Scientist: The target is an ESAT-6-like protein from Eubacteriales: MPDIKITFAEVRAKNQQIRKHNQTLDDTLKQIKNIINALEADWTSDTSDTIRSKITGMQPKFDSYREVIESYAKFLDNTVEQYETTEGTLQTNAASQFI

The starting minibinder is: SIEEEVEELEEELEEEIEEAEAVVGGSKVAKLIIELAKKIIKLAKDMKKYKKLVKMIMPDAPEPADKLLEFVKELLKLVKKLLKEAKKKAQ

Structure prediction before any mutation:
């Protein structure tokens, strides 16, 4: 039996939640960078340098992953729109071509 | 699981923050390190939520969210170490 786990409306809502959460994560990373910059004005340690280096190296990986998730979310949104439009068009085309 | 490892580190860091607040007083550097630790805990909590949301959309997706949680786990360890260094300087 097919198992319907998520409706189209739920897919759109989850996609919006992911986009909002992507922004929250990006803002938190920016805040962390700002704190490290302020800390370095008054205190330097090998540990704080390592934290900065890890965040700098992580940022492009996070950005790439966000783009993949965003592209997948857009694909799902477009697939829903295309199913609604294509189902009507395909039914019309099939009727005119073969019947 | 990586989530359980991250949660354990969050709890350990929260205890370390409480100890640091009692010992280091109100210096600017100590406040910045405590704020950094709290923000990295927030990042960890937000990343766990992000993994849950991704799993709902892509239930069979490969583990890129686990890679991000491994990164956050390392940040939690490093800021715990930084907080301990700040506590030693206050003593």
């Amino acid at each position: 039996m097919p198992d319907i786990k998520i409706t189209f409306a739920e897919v759109r809502a989850k996609n919006q939640q992911i986009r909002k959460h992507n922004q929250t994560l990006d803002d938190t990373l920016k805040q962390i960078k700002n704190i490290i910059n302020a800390l370095e004005a008054d205190w330097t340690s090998d540990t704080s340098d390592t934290i900065r280096s890890k965040i700098t190296g992580m940022q492009p990986k996070f950005d790439s992953y966000r783009e993949v998730i965003e592209s997948y979310a857009k694909f799902l949104d477009n697939t829903v729109e295309q199913y609604e439009t294509t189902e009507g068009t395909l039914q019309t085309n099939a009727a005119s071509q073969f019947i | 699981s990586i989530e359980e490892e991250v949660e354990e580190l969050e709890e350990e860091l929260e205890e370390e923050i409480e100890e640091a607040e009692a010992v280091v007083g109100g210096s600017k550097v100590a406040k910045l390190i405590i704020e950094l630790a709290k923000k990295i805990i927030k990042l960890a909590k937000d990343m766990k939520k992000y993994k849950k949301l991704v799993k709902m959309i892509m239930p069979d997706a490969p583990e890129p969210a686990d890679k991000l949680l491994e990164f956050v786990k390392e940040l939690l360890k490093l800021v715990k170490k930084l907080l301990k260094e700040a506590k030693k300087k206050a003593q």

Where do they meet?

Colleague: The binder's second and third helices lie along a mostly helical target surface, including Ile18, Leu25, Ile32, Trp43 and Tyr65. All structures and binding changes here are computed, not measured.

Scientist: Should I expect the binder swaps p.Lys49Leu and p.Val79Pro to boost binding?

Colleague: No, expect little change. Leucine rests against target His21 as lysine does, and proline gives up only a marginal contact with target Ile51.

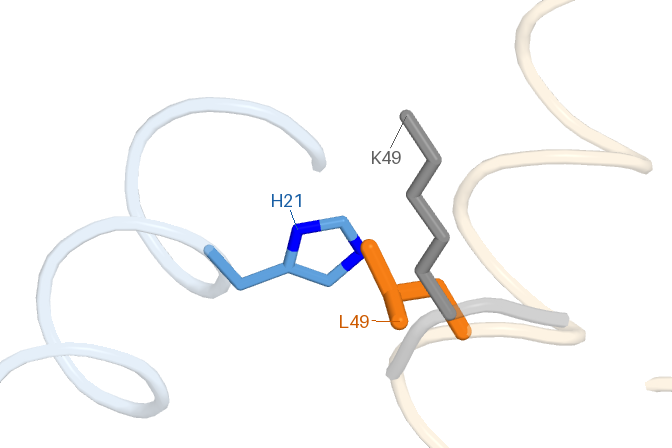
The p.Lys49Leu swap beside target His21, with the old side chain gray, the new orange and the target blue. Dashes in these pictures mark polar contacts in a single prediction; the discussion ignores those that don't recur across predictions.

Scientist: Would p.Lys28Gly with p.Leu68Pro hurt the grip?

Colleague: No, predicted binding holds steady. Glycine loses the salt bridge to target Asp42, while proline keeps leucine's contacts with target Phe62 and Tyr65.

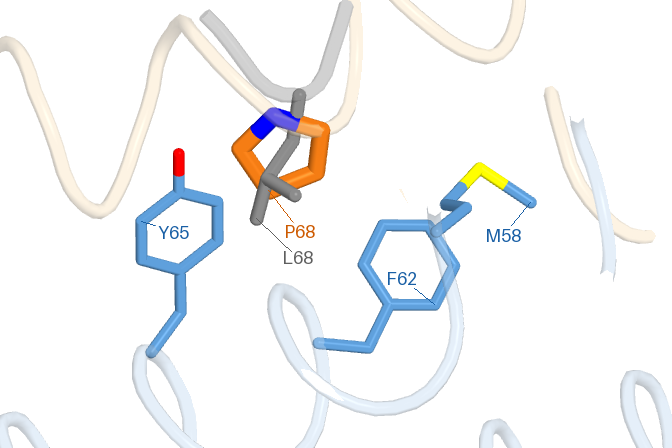
The p.Leu68Pro swap with target Met58, Phe62 and Tyr65.

Scientist: Would p.Leu36Asn with p.Ile57Phe be a step backward?

Colleague: Yes, predicted binding worsens sharply, and the binder shifts. Asparagine trades hydrophobic packing against target Ile32, Ile35 and Ile36 for a hydrogen bond to target Gln31. The bulkier phenylalanine leaves target Lys14, Ile18 and Tyr72 and reaches Val11. Either swap could be responsible.

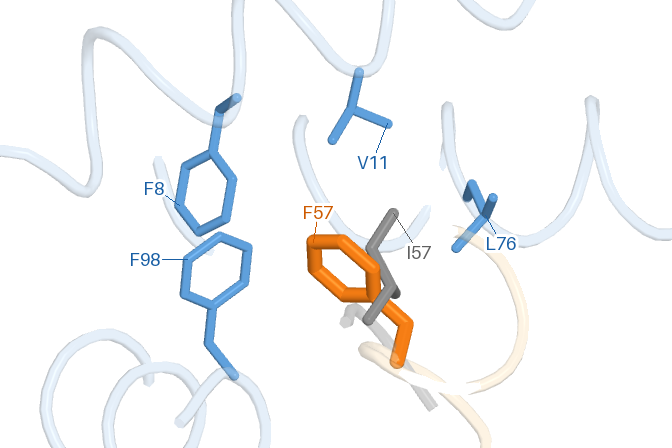
The p.Ile57Phe swap with target Val11 and Leu76, the old binder overlaid on the new pose.

Scientist: Does p.Ile33Leu with p.Glu85Arg weaken or strengthen the grip?

Colleague: It weakens it greatly in the prediction. Leucine still meets target Leu39 and Trp43, but arginine loses glutamate's hydrogen bond to target Thr47, and neighboring packing recedes. Reversed charge or altered branching may unsettle this end.

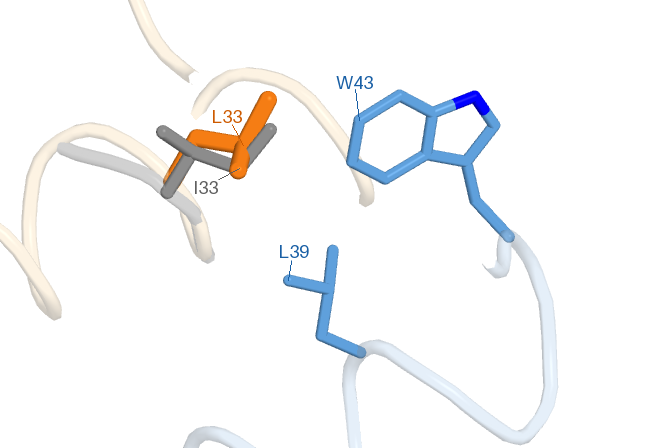
The p.Ile33Leu swap with target Leu39 and Trp43.

Scientist: Up, down or flat: how does p.Lys39Thr with p.Leu75Phe affect binding?

Colleague: Flat, as modelled. Threonine touches target Gln31 without lysine's hydrogen bond. Phenylalanine extends from target Ile55 onto Lys54 and Met58, with no evident net benefit.

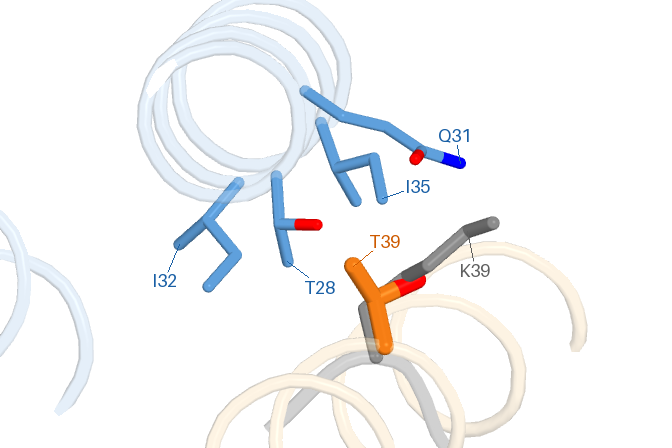
The p.Lys39Thr swap with target Gln31, Ile32 and Ile35.

Scientist: If the incumbent, our best so far, acquires p.Lys39Gly and p.Pro64Val, which way would binding move?

Colleague: Probably nowhere, by prediction. Glycine surrenders most of lysine's contacts, while valine adds target Ile69. New hydrogen bonds from binder Lys42 and Asp46 to target Thr28 may compensate.

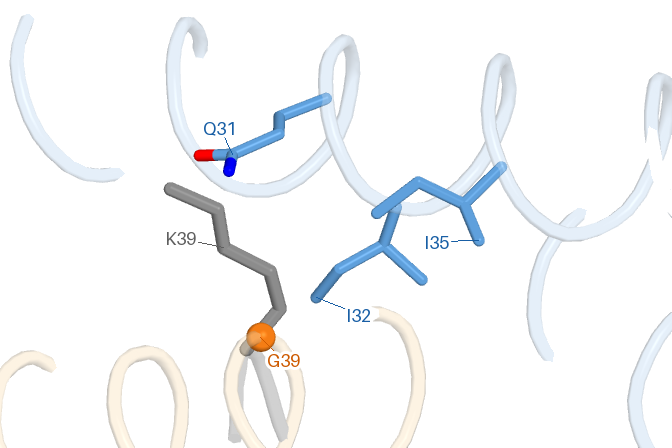
The p.Lys39Gly swap with target Gln31, Ile32 and Ile35.

Scientist: Should I expect a boost from p.Lys49Ser with p.Ala86Asn?

Colleague: No, expect a large decline. Serine loses target His21, and asparagine, like alanine, only grazes target Trp43. The binder shifts, breaking its salt bridge to target Asp42. The small local changes don't explain that movement.

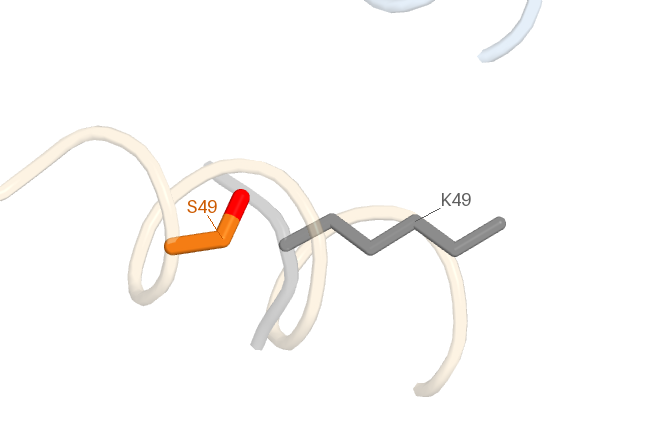
The p.Lys49Ser swap, the old binder overlaid on the new pose.

Scientist: Would the variant with p.Met47Phe and p.Pro64Phe hurt the grip?

Colleague: No, it is expected to hold. Binder Phe47 keeps methionine's contact with target Leu25, and binder Phe64 adds target Ile69, though some packing elsewhere is lost.

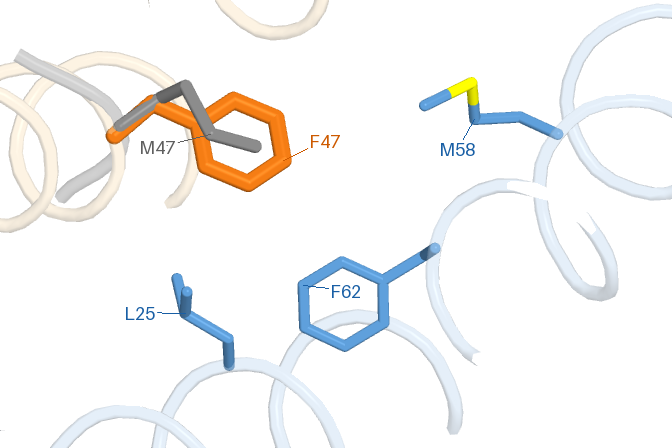
The p.Met47Phe swap with target Leu25, Met58 and Phe62.

Scientist: Would p.Tyr50Gln with p.Ile57Val be a step backward?

Colleague: No, a predicted step forward, and this variant becomes the incumbent. Glutamine keeps tyrosine's hydrogen bond to target Asn22 and adds one to the backbone of target Ile18. The smaller valine retains target Lys14 and Ile18 but lets go of Tyr72. A flexible amide may suit this partly polar patch, though neither swap is tested alone.

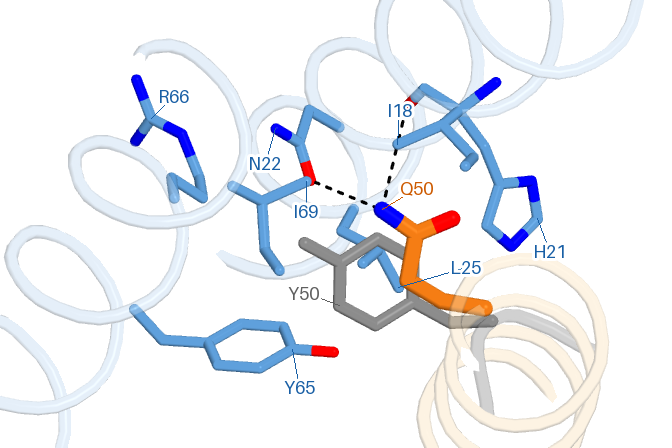
The p.Tyr50Gln swap with target Ile18, His21, Asn22 and Tyr65.

Scientist: Does adding p.Asp46Thr and p.Phe71Arg weaken or strengthen the grip?

Colleague: It strengthens the predicted grip, so both join the incumbent. Threonine loses a backbone hydrogen bond to target His21 but packs against target His21, Leu25 and now Thr24, where a neutral, methyl-bearing side chain may fit better. Arginine leaves target Met58 and sits near the like charge of target Lys61, which doesn't explain a gain.

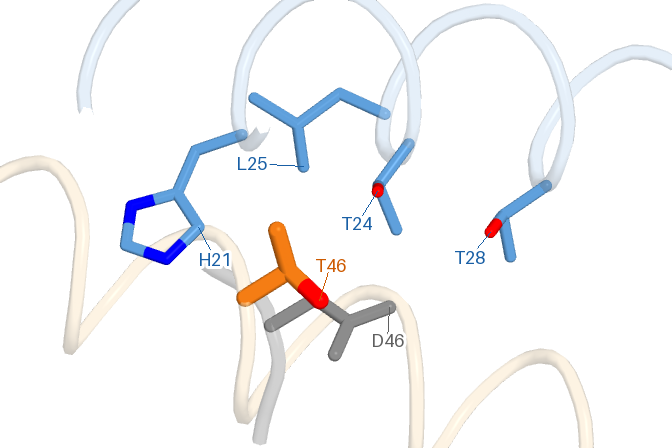
The p.Asp46Thr swap with target His21, Thr24 and Leu25.

Scientist: Up, down or flat for p.Lys39Arg with p.Arg71Lys?

Colleague: Flat, as computed. Both swaps conserve positive charge, and the hydrogen bond to target Gln31 and contact with target Lys61 persist.

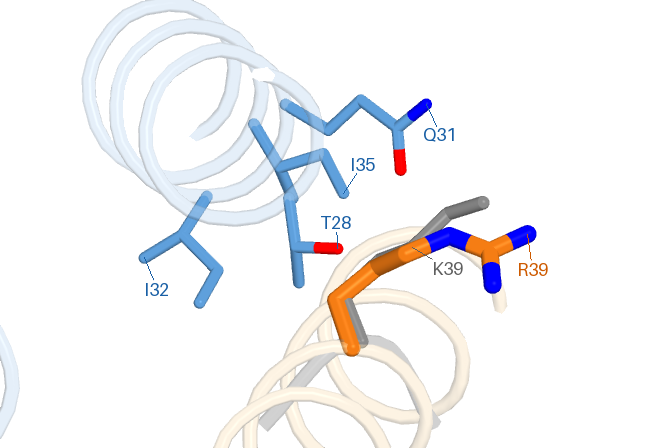
The p.Lys39Arg swap with target Gln31 and Ile32.

Scientist: If the incumbent acquires p.Ala65Ser and p.Glu85Tyr, where would binding go?

Colleague: It is predicted to stay level. Serine remains against target Tyr65. Tyrosine hydrogen-bonds to target Trp43 instead of Thr47, perhaps an even exchange.

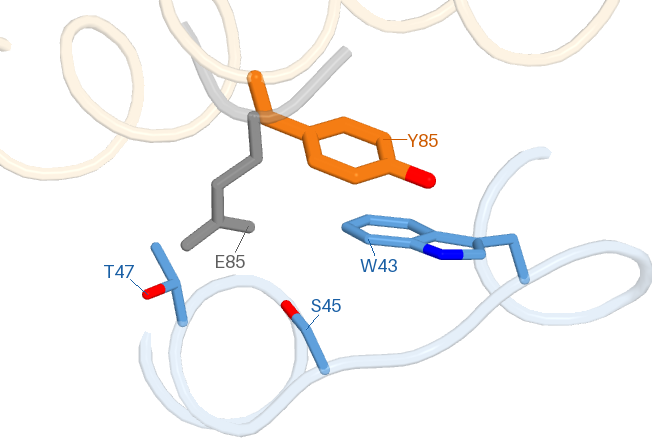
The p.Glu85Tyr swap with target Trp43, Ser45 and Thr47.

Scientist: Should I expect p.Met47Phe with p.Gln50Arg to boost binding?

Colleague: No, expect about the same. Phenylalanine keeps target Phe62 but loses Leu25 and Tyr65. Arginine touches both of those and still bonds to target Asn22, while giving up the bonds to target Ile18 and His21.

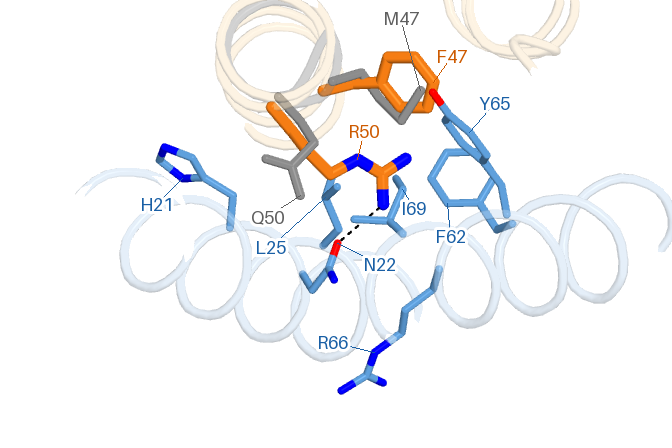
The p.Gln50Arg and p.Met47Phe swaps with target Asn22, Leu25, Phe62 and Tyr65.

Scientist: Would p.Leu53Ala with p.Leu78Lys hurt the grip?

Colleague: No, modelled binding holds. Alanine loses only target Gln17. Lysine preserves contacts with target Thr50, Ile51 and Lys54, plausibly because its hydrocarbon stem stands in for leucine.

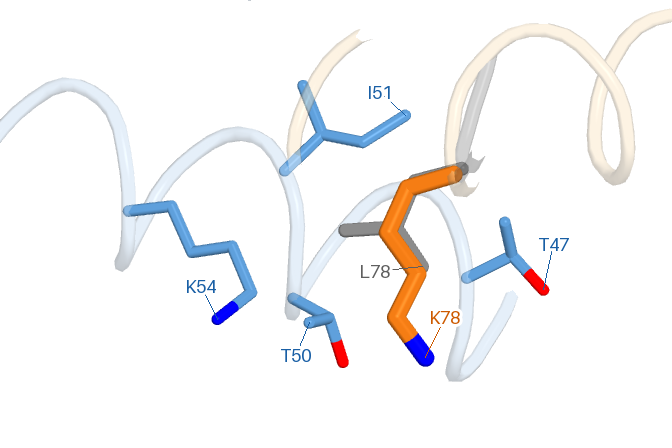
The p.Leu78Lys swap with target Thr50, Ile51 and Lys54.

Scientist: Would p.Leu36Gly with p.Leu82Met be a step backward?

Colleague: No, the prediction is more like standing still. Glycine gives up most packing against target Ile32 and Ile35, while methionine stays on target Trp43 and trades Thr47 for Leu39. Binder Leu36 therefore seems dispensable, at least in this pairing.

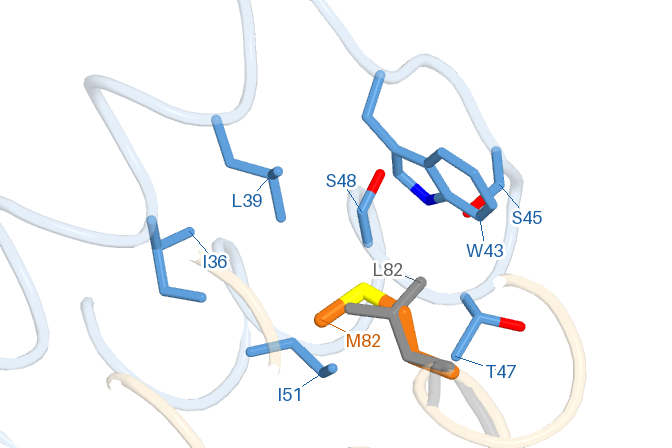
The p.Leu82Met swap with target Leu39, Trp43, Ser48 and Ile51.

Scientist: Does p.Glu35Asp with p.Glu63Gln weaken or strengthen the grip?

Colleague: Neither, the predicted grip is essentially unchanged. The shorter aspartate still reaches target Ile35, and glutamine drops a hydrogen bond to target Tyr65 at no apparent cost.

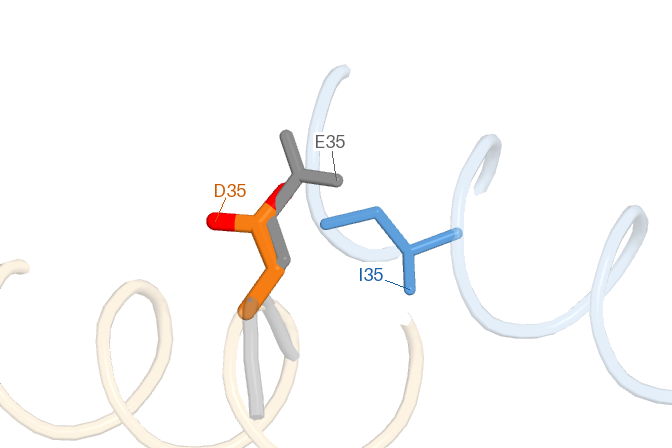
The p.Glu35Asp swap with target Ile35.

Scientist: Which design comes out best?

Colleague: The incumbent carrying p.Asp46Thr, p.Tyr50Gln, p.Ile57Val and p.Phe71Arg, predicted to bind far better than the start: SIEEEVEELEEELEEEIEEAEAVVGGSKVAKLIIELAKKIIKLAKTMKKQKKLVKMVMPDAPEPADKLLERVKELLKLVKKLLKEAKKKAQ

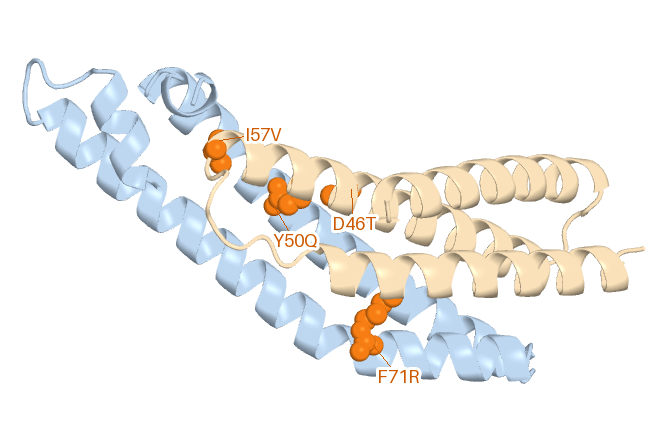
The final complex, target pale blue and binder pale orange, with changed side chains as orange spheres.

Scientist: What does this target want from a binder?

Colleague: The predictions favor a long hydrophobic face: binder Leu32, Ile33 and Leu82 around target Leu39 and Trp43, and binder Leu43, Met47 and Leu68 across target Leu25, Phe62 and Tyr65. Near target His21 they favor neutral polar side chains, binder Thr46 and Gln50, although these share credit with their partner swaps, arginine at 71 and a compact valine at 57. Every residue tried at binder position 50 hydrogen-bonds to target Asn22, and position 85 seems to suit a side chain that bonds to target Thr47 or Trp43. Binder position 39 tolerates wide variation, and extra aromatic bulk at 47, 64 or 75 brings no evident gain.

The predictions disfavor binder Asn36 with Phe57, Leu33 with Arg85, and Ser49 with Asn86. Those are pairs to avoid, since the harm cannot be assigned to either member alone.